# Fitting an antibody to a bacterial Hsp20 protein

How does an antibody grip a surface where acidic, basic and oily side chains lie side by side? Covering the oily parts is usually favorable, but a charge that loses its water needs another partner. That was the problem posed by the strands and loops of our target, an Hsp20/alpha crystallin family protein from a Myxococcales bacterium.

Target sequence: MNTETNKLEGRPTRVLYAPVDIFENDNGLHLRADLPGVTQEALEIRLHEGQLDIVGRRPLNPGRGEGFIEYRRRFQVPRHVDGSKVTARLDRGVLLVDLPKADAARPRVIPIQNG

Starting antibody Fv: VH: EVQLQQSGAELVKPGASVKLSCTASGFIKNFNTIHWVKQRPEQGLEWIGRISFYDGKTKYDPKFQGKATITADTSSNTAYLQLSSLTSEDTAVYYCARLGLKGYWGQGTTLTVSS VL: DIVLTQSQKFMSTSVGDRVSVTCKASQNIYGYLAWYQQKPGQSPKALIYSASSRQSGVPDRFTGSGSGTDFTLTISNVQSEDLAEYFCQQKKSSPLTFGGGTKLEIK

In silico complex, binder last:
């Protein structure tokens, strides 16, 4: 409603549930979340007791003031996913999370070559 | 649960080097960024630098360049802080932390440099 | 470097009171400010992120406010376990910097 945000002190943090696509193939689950304007430093991804939590923030009006948009999503990760091999990357506001099966048949890419 | 576990206290002589460690749990390994912070009672909290586990890139406060080297081993989800040419000014508690969106801190490692 | 000034180094209060800890930034940091609590002999514990958002598990009596250069941590209904030092920290730009701290004493 048009008056709710006008009663908050300062600029409020607005919570949005990010649009998410999930698909599964032979390698596991793959999640795509749209987090426009969120930098890696303002993005929290946790995997805890089979729960994947995603929280990201961006400024509401960059360069004009304070106030944030917070994107939130929470997923229960299936038991066939190997939580120790979950990886993520953020590319121009699109978060990609790979949740590999707990399956030793898949060759693992060793990331030390990039970092 | 998200935890940062640091290595134990160190007693070293001036001129030596030391390598402190910080092992993270509850984070996605390749999306983890670990910061190092120095605390002395009269100088407060000082940011040393950070490392991204995704690409291995580091950033340092200029006053710690040449003193501190931050590295990581993504397979063990462990960050390291190496301090060289130790002097009494390096005597402090050293914390590892995640300082992105939300803050999470290790328990601290006491380093004593004594002749 | 962005300097954070906590003008009150010590504050004294009583259980049940309301106390405010201030933090002033040397330049506009928008809302990129965190508050930490450090009890004696312990590591810092995060209270507030993004100037006004409580971290999980932080009681409602801790409230962050402010923007730009002037920030406040308010503790309402102060409890004996709130005996600690409180630090602000900016996350706008590297190097990340911390306020000098405010030590809260409970009478």

Every structure and binding change here was predicted by computation, and none was observed. Antibody residues carry HC or LC, for heavy or light chain, and unlabelled residues belong to the target. Numbering runs sequentially along each chain. Each trial mutated the template, meaning the best design so far.

## Trial 1: HC Leu99Phe

This CDR-H3 mutation was predicted to stabilize the complex, and it entered the template. The starting antibody had no reliable placement on the target, whereas this one did. The new ring only grazed Glu41, so it may have helped by shaping the loop.

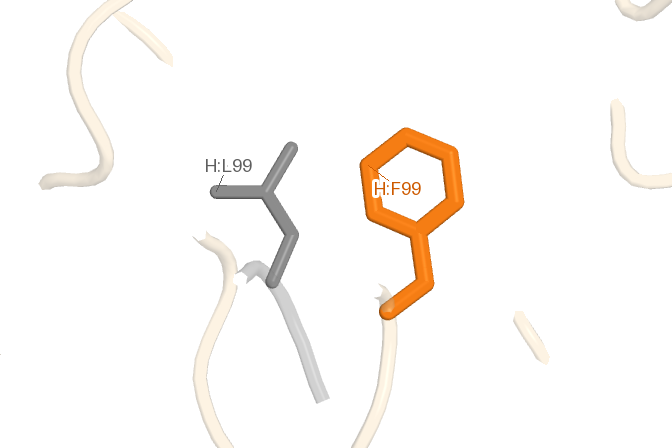
HC Leu99Phe, with the old side chain gray and the new one orange; target residues, blue in close-ups, were too distant to draw here. These views use one predicted model apiece and draw its polar contacts as dashes; the text goes by what most predictions agree on, which may be fewer bonds.

## Trial 2: HC Tyr54Phe

Predicted binding was far weaker. In CDR-H2, the tyrosine had rested against Arg89 and hydrogen-bonded to it. Without the hydroxyl, the antibody's placement became uncertain, suggesting that the bond mattered in this template.

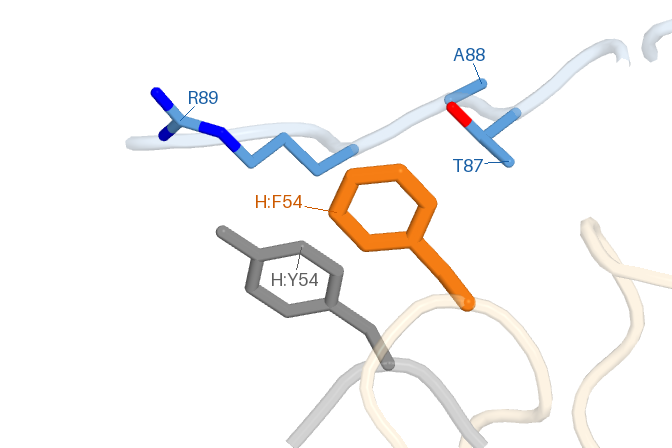
HC Tyr54Phe beside Thr87, Ala88 and Arg89.

## Trial 3: LC Tyr49His and LC Arg54Lys

This pair underperformed badly in silico. The framework tyrosine had only brushed Arg57, while the CDR-L2 arginine had formed a salt bridge with Glu9. Although lysine preserved the charge, no dependable binding mode remained, and either mutation could have been responsible.

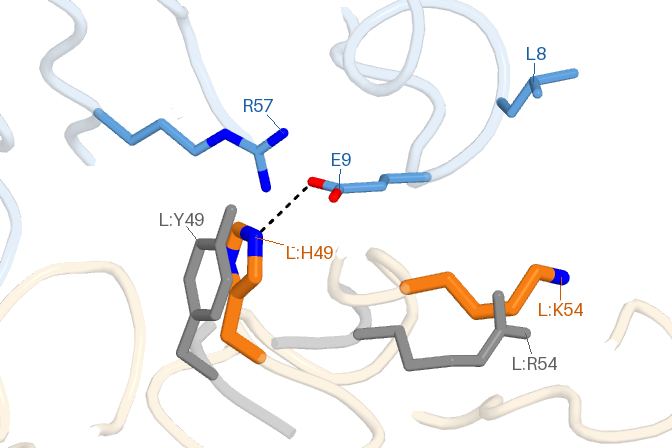
LC Tyr49His and LC Arg54Lys with Leu8, Glu9 and Arg57.

## Trial 4: LC Gly31Phe and LC Ser52Met

Predicted binding was stronger, and both mutations were kept. Where the CDR-L1 glycine had made no lasting contact, phenylalanine lay against Arg57, Arg58, Pro59 and Phe68. The CDR-L2 methionine, like the serine, merely skimmed Glu9 and Gly10. LC Tyr30 gained a hydrogen bond to the Gly63 backbone, while the HC Phe31 backbone lost one to Gln40.

The ring seemed the likelier contributor, since proline, phenylalanine and arginine all offer surfaces that suit aromatics, but neither mutation was tested alone.

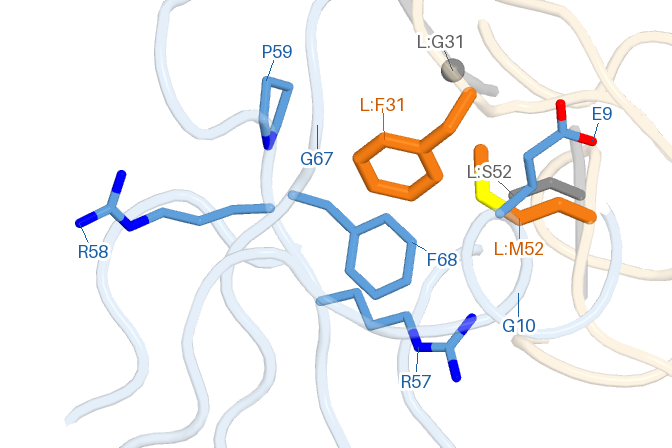
LC Gly31Phe and LC Ser52Met with Glu9, Gly10, Arg57, Arg58, Pro59 and Phe68.

## Trial 5: HC Tyr54Thr and HC Leu101Ile

These were expected to hurt severely. The tyrosine had leaned on Arg89. The CDR-H3 leucine had nestled among Ala42, Leu43, Glu44, Val55 and Arg57, its backbone hydrogen-bonded to that of Leu43. The variant could not be placed reliably. Branching next to the backbone may have spoiled the leucine's fit, though the lost ring could also have mattered.

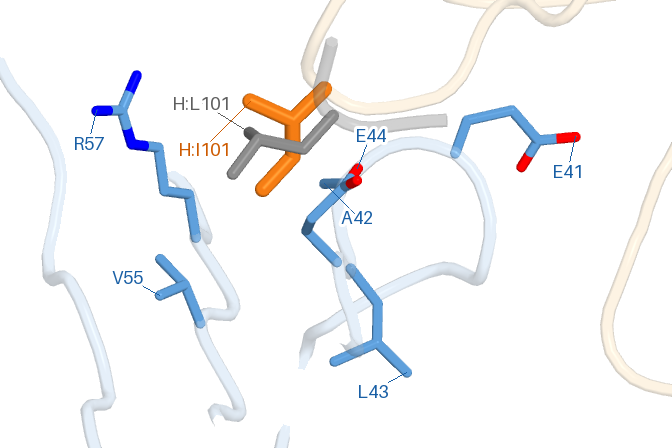
HC Leu101Ile among Ala42, Leu43, Glu44, Val55 and Arg57.

## Trial 6: HC Tyr104Ser and LC Tyr49Asp

Together these were predicted to destabilize the complex greatly. HC Tyr104, in CDR-H3, had hydrogen-bonded to Glu44 and Arg46, and LC Tyr49 had rested on Arg57. No clear arrangement survived. Serine was perhaps too short to reach, and offering Arg57 an opposite charge did not rescue the pair.

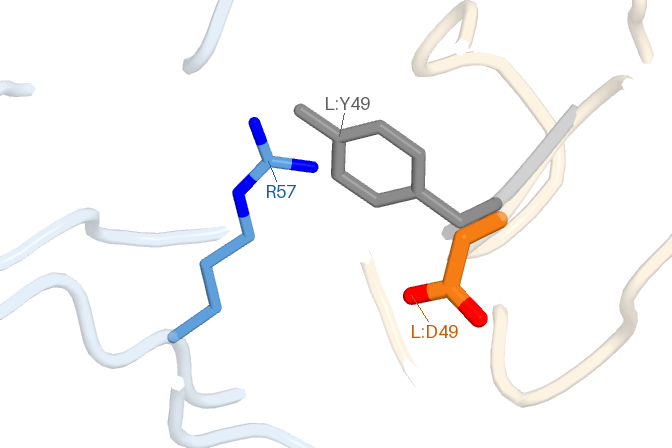
LC Tyr49Asp near Arg57, with the variant overlaid on the template's pose.

## Trial 7: LC Tyr32Trp

Here predicted binding was much weaker. The CDR-L1 tyrosine had fitted against Ala42 and Pro59, whereas tryptophan left the interface unresolved. Presumably the space did not suit a larger ring.

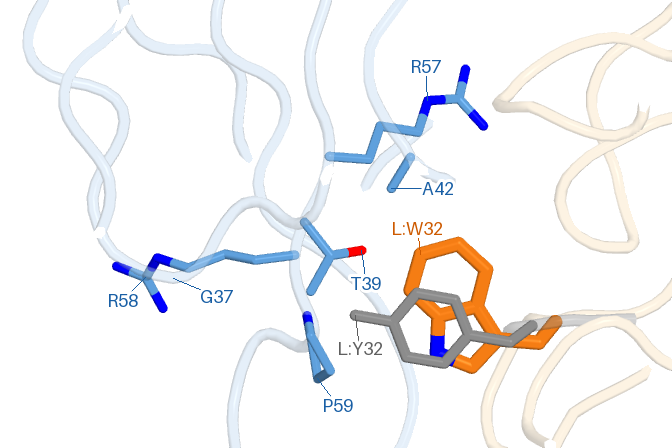
LC Tyr32Trp near Thr39, Ala42, Arg57 and Pro59.

## Trial 8: HC Tyr54Phe and HC Lys102Ile

This variant outperformed the template in silico and replaced it. Phenylalanine kept the packing on Arg89. In CDR-H3, isoleucine touched Glu44 more lightly than lysine had, and HC Tyr104 lost its hydrogen bond to Glu44. These contacts did not explain the gain.

Recall that HC Tyr54Phe alone had fared poorly. By now, however, the tyrosine no longer hydrogen-bonded to Arg89, so the changed template or the companion mutation may have made its hydroxyl dispensable.

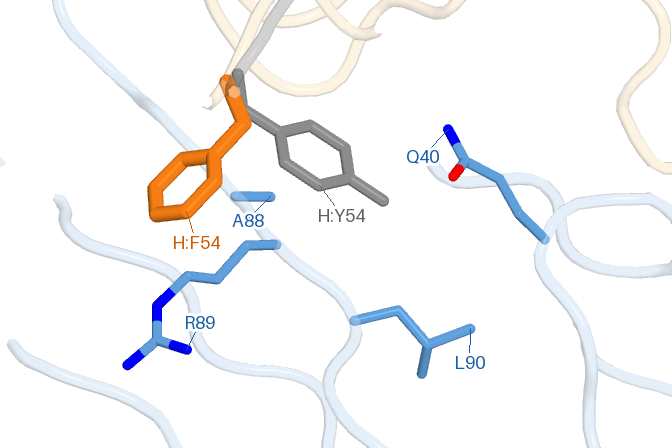
HC Tyr54Phe with Gln40, Ala88, Arg89 and Leu90.

## Trial 9: HC Thr33Arg, HC Leu101Gln and LC Ser53Met

The trio was expected to hurt a great deal. The CDR-H1 threonine had hydrogen-bonded to Gln40, and the CDR-L2 serine to Arg57. Both hydroxyls were removed, and a polar amide replaced the well-packed leucine. Any of these changes might explain why no credible complex emerged.

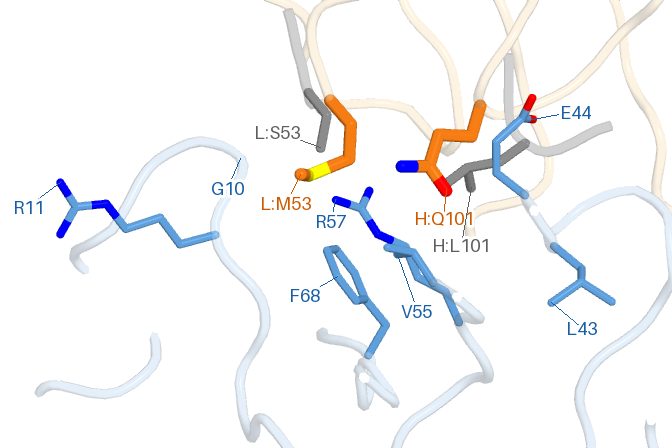
HC Leu101Gln and LC Ser53Met overlaid on the template's pose, near Gly10, Leu43, Val55 and Arg57.

## Trial 10: LC Lys91Tyr

This CDR-L3 mutation underperformed by a wide margin in silico. Lysine had lain against Glu41, and with tyrosine the antibody had no settled position. A flexible, positive side chain plausibly suited that acidic neighbor better than a bulky, neutral ring.

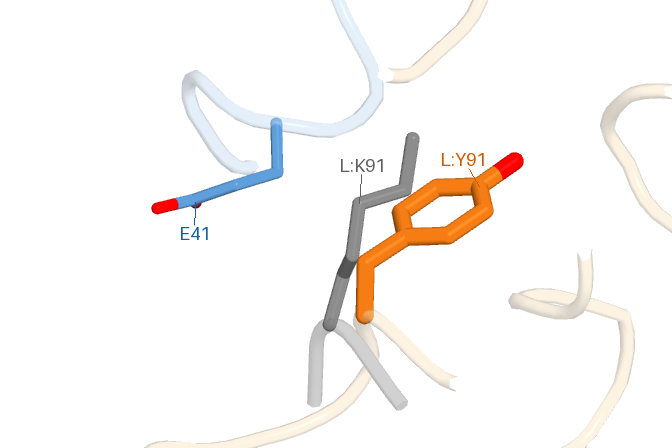
LC Lys91Tyr beside Glu41.

## Trial 11: HC Leu101Val and LC Tyr49Gln

Predicted binding became far weaker. Valine kept the leucine's packing partners but lost the backbone hydrogen bond with Leu43, while glutamine, like tyrosine, hardly reached Arg57. The antibody shifted, gaining contacts with Glu44, Gly65 and Phe68 but losing the backbone bond between HC Lys29 and Val86, along with some CDR-L1 packing. Being hydrophobic was perhaps not enough at HC position 101, although the second mutation clouded that reading.

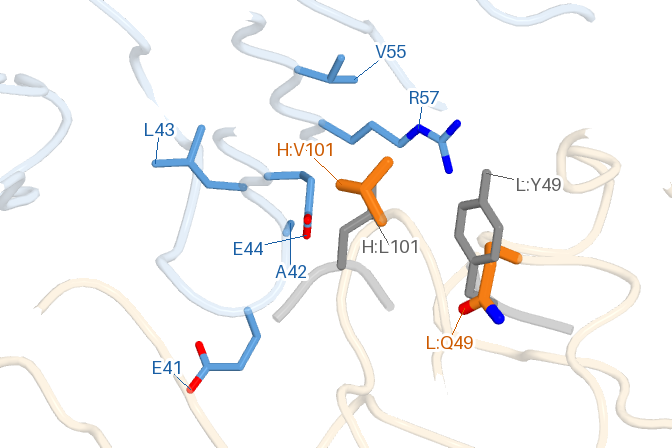
HC Leu101Val and LC Tyr49Gln with Ala42, Leu43, Glu44, Val55 and Arg57.

## Trial 12: HC Ile28Lys and LC Ser53Asp

These mutations were predicted to destabilize the complex sharply. The CDR-H1 isoleucine had covered Ile45, Val86 and Thr87, and the serine had hydrogen-bonded to Arg57. Afterward the binding mode was undefined. A charge on that largely nonpolar patch was probably costly, though aspartate may have shared the blame.

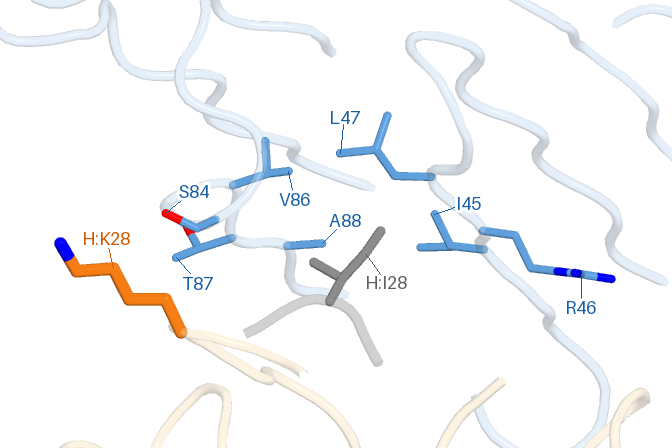
HC Ile28Lys overlaid on the template's pose, near Ile45, Leu47, Val86 and Thr87.

## Trial 13: HC Phe99Lys and LC Lys91Asn

In silico, this pair underperformed heavily. The phenylalanine had only grazed Gln40 and Glu41, and the LC lysine had packed against Glu41. The variant found no convincing orientation, perhaps because CDR-H3 lost the ring's support, or because Glu41 lost its lysine neighbor.

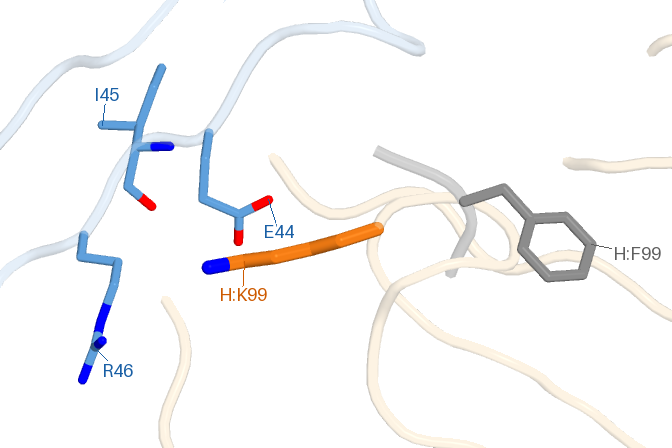
HC Phe99Lys overlaid on the template's pose, with Glu44, Ile45 and Arg46.

## Trial 14: HC Thr33Asn, HC Arg98Ser and LC Leu96Phe

The combination was expected to help, and all three joined the template. Asparagine traded threonine's hydrogen bond to Gln40 for light contact with Gln40 and Glu41. In CDR-H3, serine gave up arginine's salt bridge with Glu44. In CDR-L3, phenylalanine pressed against Glu41, where leucine had made no stable contact.

Elsewhere, HC Ile28 gained packing on Leu47 and HC Ile102 on Glu44, while HC Asn30 lost its packing on Thr87. Added packing may have outweighed the lost polar bonds, but no single mutation could be credited.

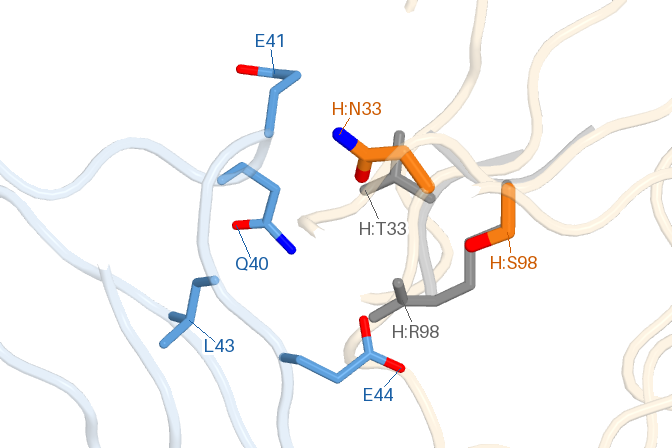
HC Thr33Asn and HC Arg98Ser with Gln40, Glu41, Leu43 and Glu44.

## Trial 15: HC Ile28Leu, HC Phe54Val and HC Tyr104Ile

Predicted binding was weaker. Leucine held on to Ile45, Leu47 and Val86 but let go of Arg46, Thr87 and Ala88. Valine still met Arg89, while replacing the tyrosine removed a hydrogen bond to Arg46. HC Asn30 regained Thr87, and LC Tyr30 stopped packing on Gly63. Several modest losses probably added up.

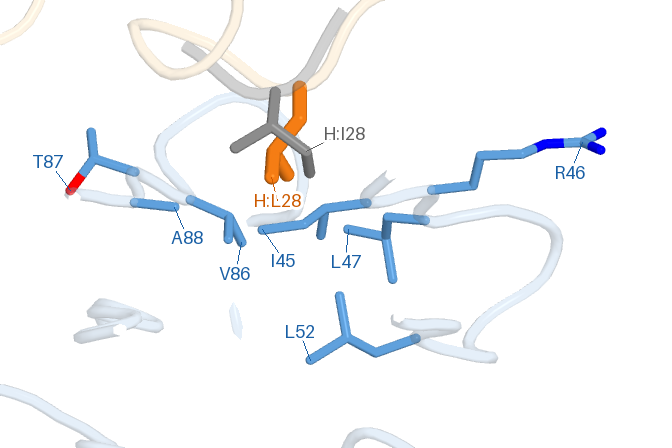
HC Ile28Leu among Ile45, Arg46, Leu47, Val86, Thr87 and Ala88.

## Trial 16: LC Met52Thr

Predicted binding was essentially unchanged, so the template stayed. Methionine had skimmed Glu9 and Gly10, and threonine brushed Leu8, Gly10 and Arg11, while LC Tyr30 lost its packing on Gly63. Such loose contact suggested a tolerant position at the rim.

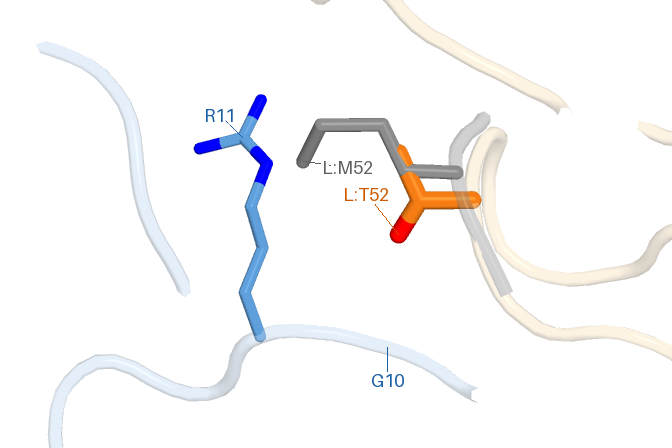
LC Met52Thr beside Gly10 and Arg11.

## Trial 17: HC Ile28Ser and LC Tyr30Ala

These were predicted to destabilize the complex. Serine retained only Leu47 from the isoleucine's broad patch. The tyrosine had covered Pro59, Pro62 and Gly63 and bonded to the Gly63 backbone, whereas alanine scarcely reached Pro59. The antibody moved, and HC Lys29 lost its hold on Val86 and Thr87. New contacts from HC Phe31 and HC Asn33 apparently did not compensate.

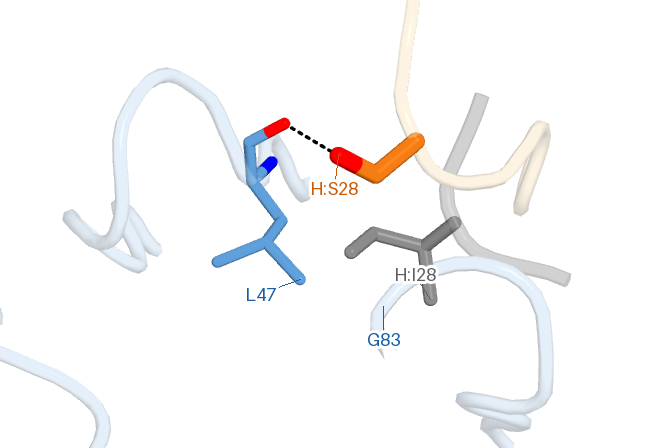
HC Ile28Ser near Leu47 and Gly83, with the template overlaid on the new pose.

## Trial 18: LC Ser53Thr

This mutation roughly matched the template in silico and was not adopted. Threonine preserved serine's hydrogen bond to Arg57 and added one to the Gly10 backbone. Either hydroxyl seemed to serve, and the extra bond brought no evident benefit.

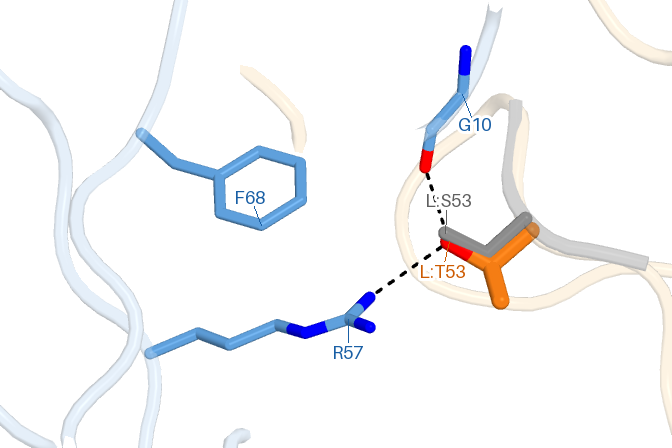
LC Ser53Thr with Gly10, Arg57 and Phe68.

## The resulting design

The best design was the template from trial 14, which far outperformed the start in silico. It carried HC Thr33Asn, Tyr54Phe, Arg98Ser, Leu99Phe and Lys102Ile on the heavy chain, and LC Gly31Phe, Ser52Met and Leu96Phe on the light chain.

Final sequence: VH: EVQLQQSGAELVKPGASVKLSCTASGFIKNFNNIHWVKQRPEQGLEWIGRISFFDGKTKYDPKFQGKATITADTSSNTAYLQLSSLTSEDTAVYYCASFGLIGYWGQGTTLTVSS VL: DIVLTQSQKFMSTSVGDRVSVTCKASQNIYFYLAWYQQKPGQSPKALIYSAMSRQSGVPDRFTGSGSGTDFTLTISNVQSEDLAEYFCQQKKSSPFTFGGGTKLEIK

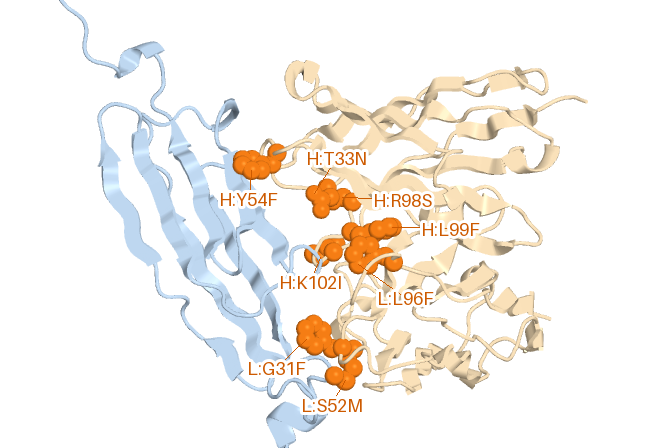
The whole final complex, with the target pale blue, the antibody pale orange and side chains that differ from the start as orange spheres.

## What this target wants from a binder

On the strands, the predictions favored closely fitted aliphatic side chains: HC Ile28 over Ile45, Leu47 and Val86, and HC Leu101 against Leu43 and Val55. Backbone hydrogen bonds, from HC Lys29 to Val86 and from HC Leu101 to Leu43, accompanied them. Aromatics supplied much of the rest, with LC Tyr30, LC Phe31 and LC Tyr32 around Pro59, HC Phe31 on Leu43 and Ile45, and HC Phe54 on Arg89.

For the target's charges, the predictions favored a small hydroxyl side chain at LC position 53, joining LC Ser50 on Arg57, as well as HC Tyr104 bonded to Arg46, and LC Lys91 and LC Phe96 against Glu41.

They argued against tryptophan at LC position 32 and tyrosine at LC position 91. Less certainly, because the mutations came in groups, they disfavored polar residues at HC position 28 and replacement of HC Leu101 or LC Tyr49. Overall, predicted binding seemed to reward a snug fit more consistently than it rewarded extra polar bonds.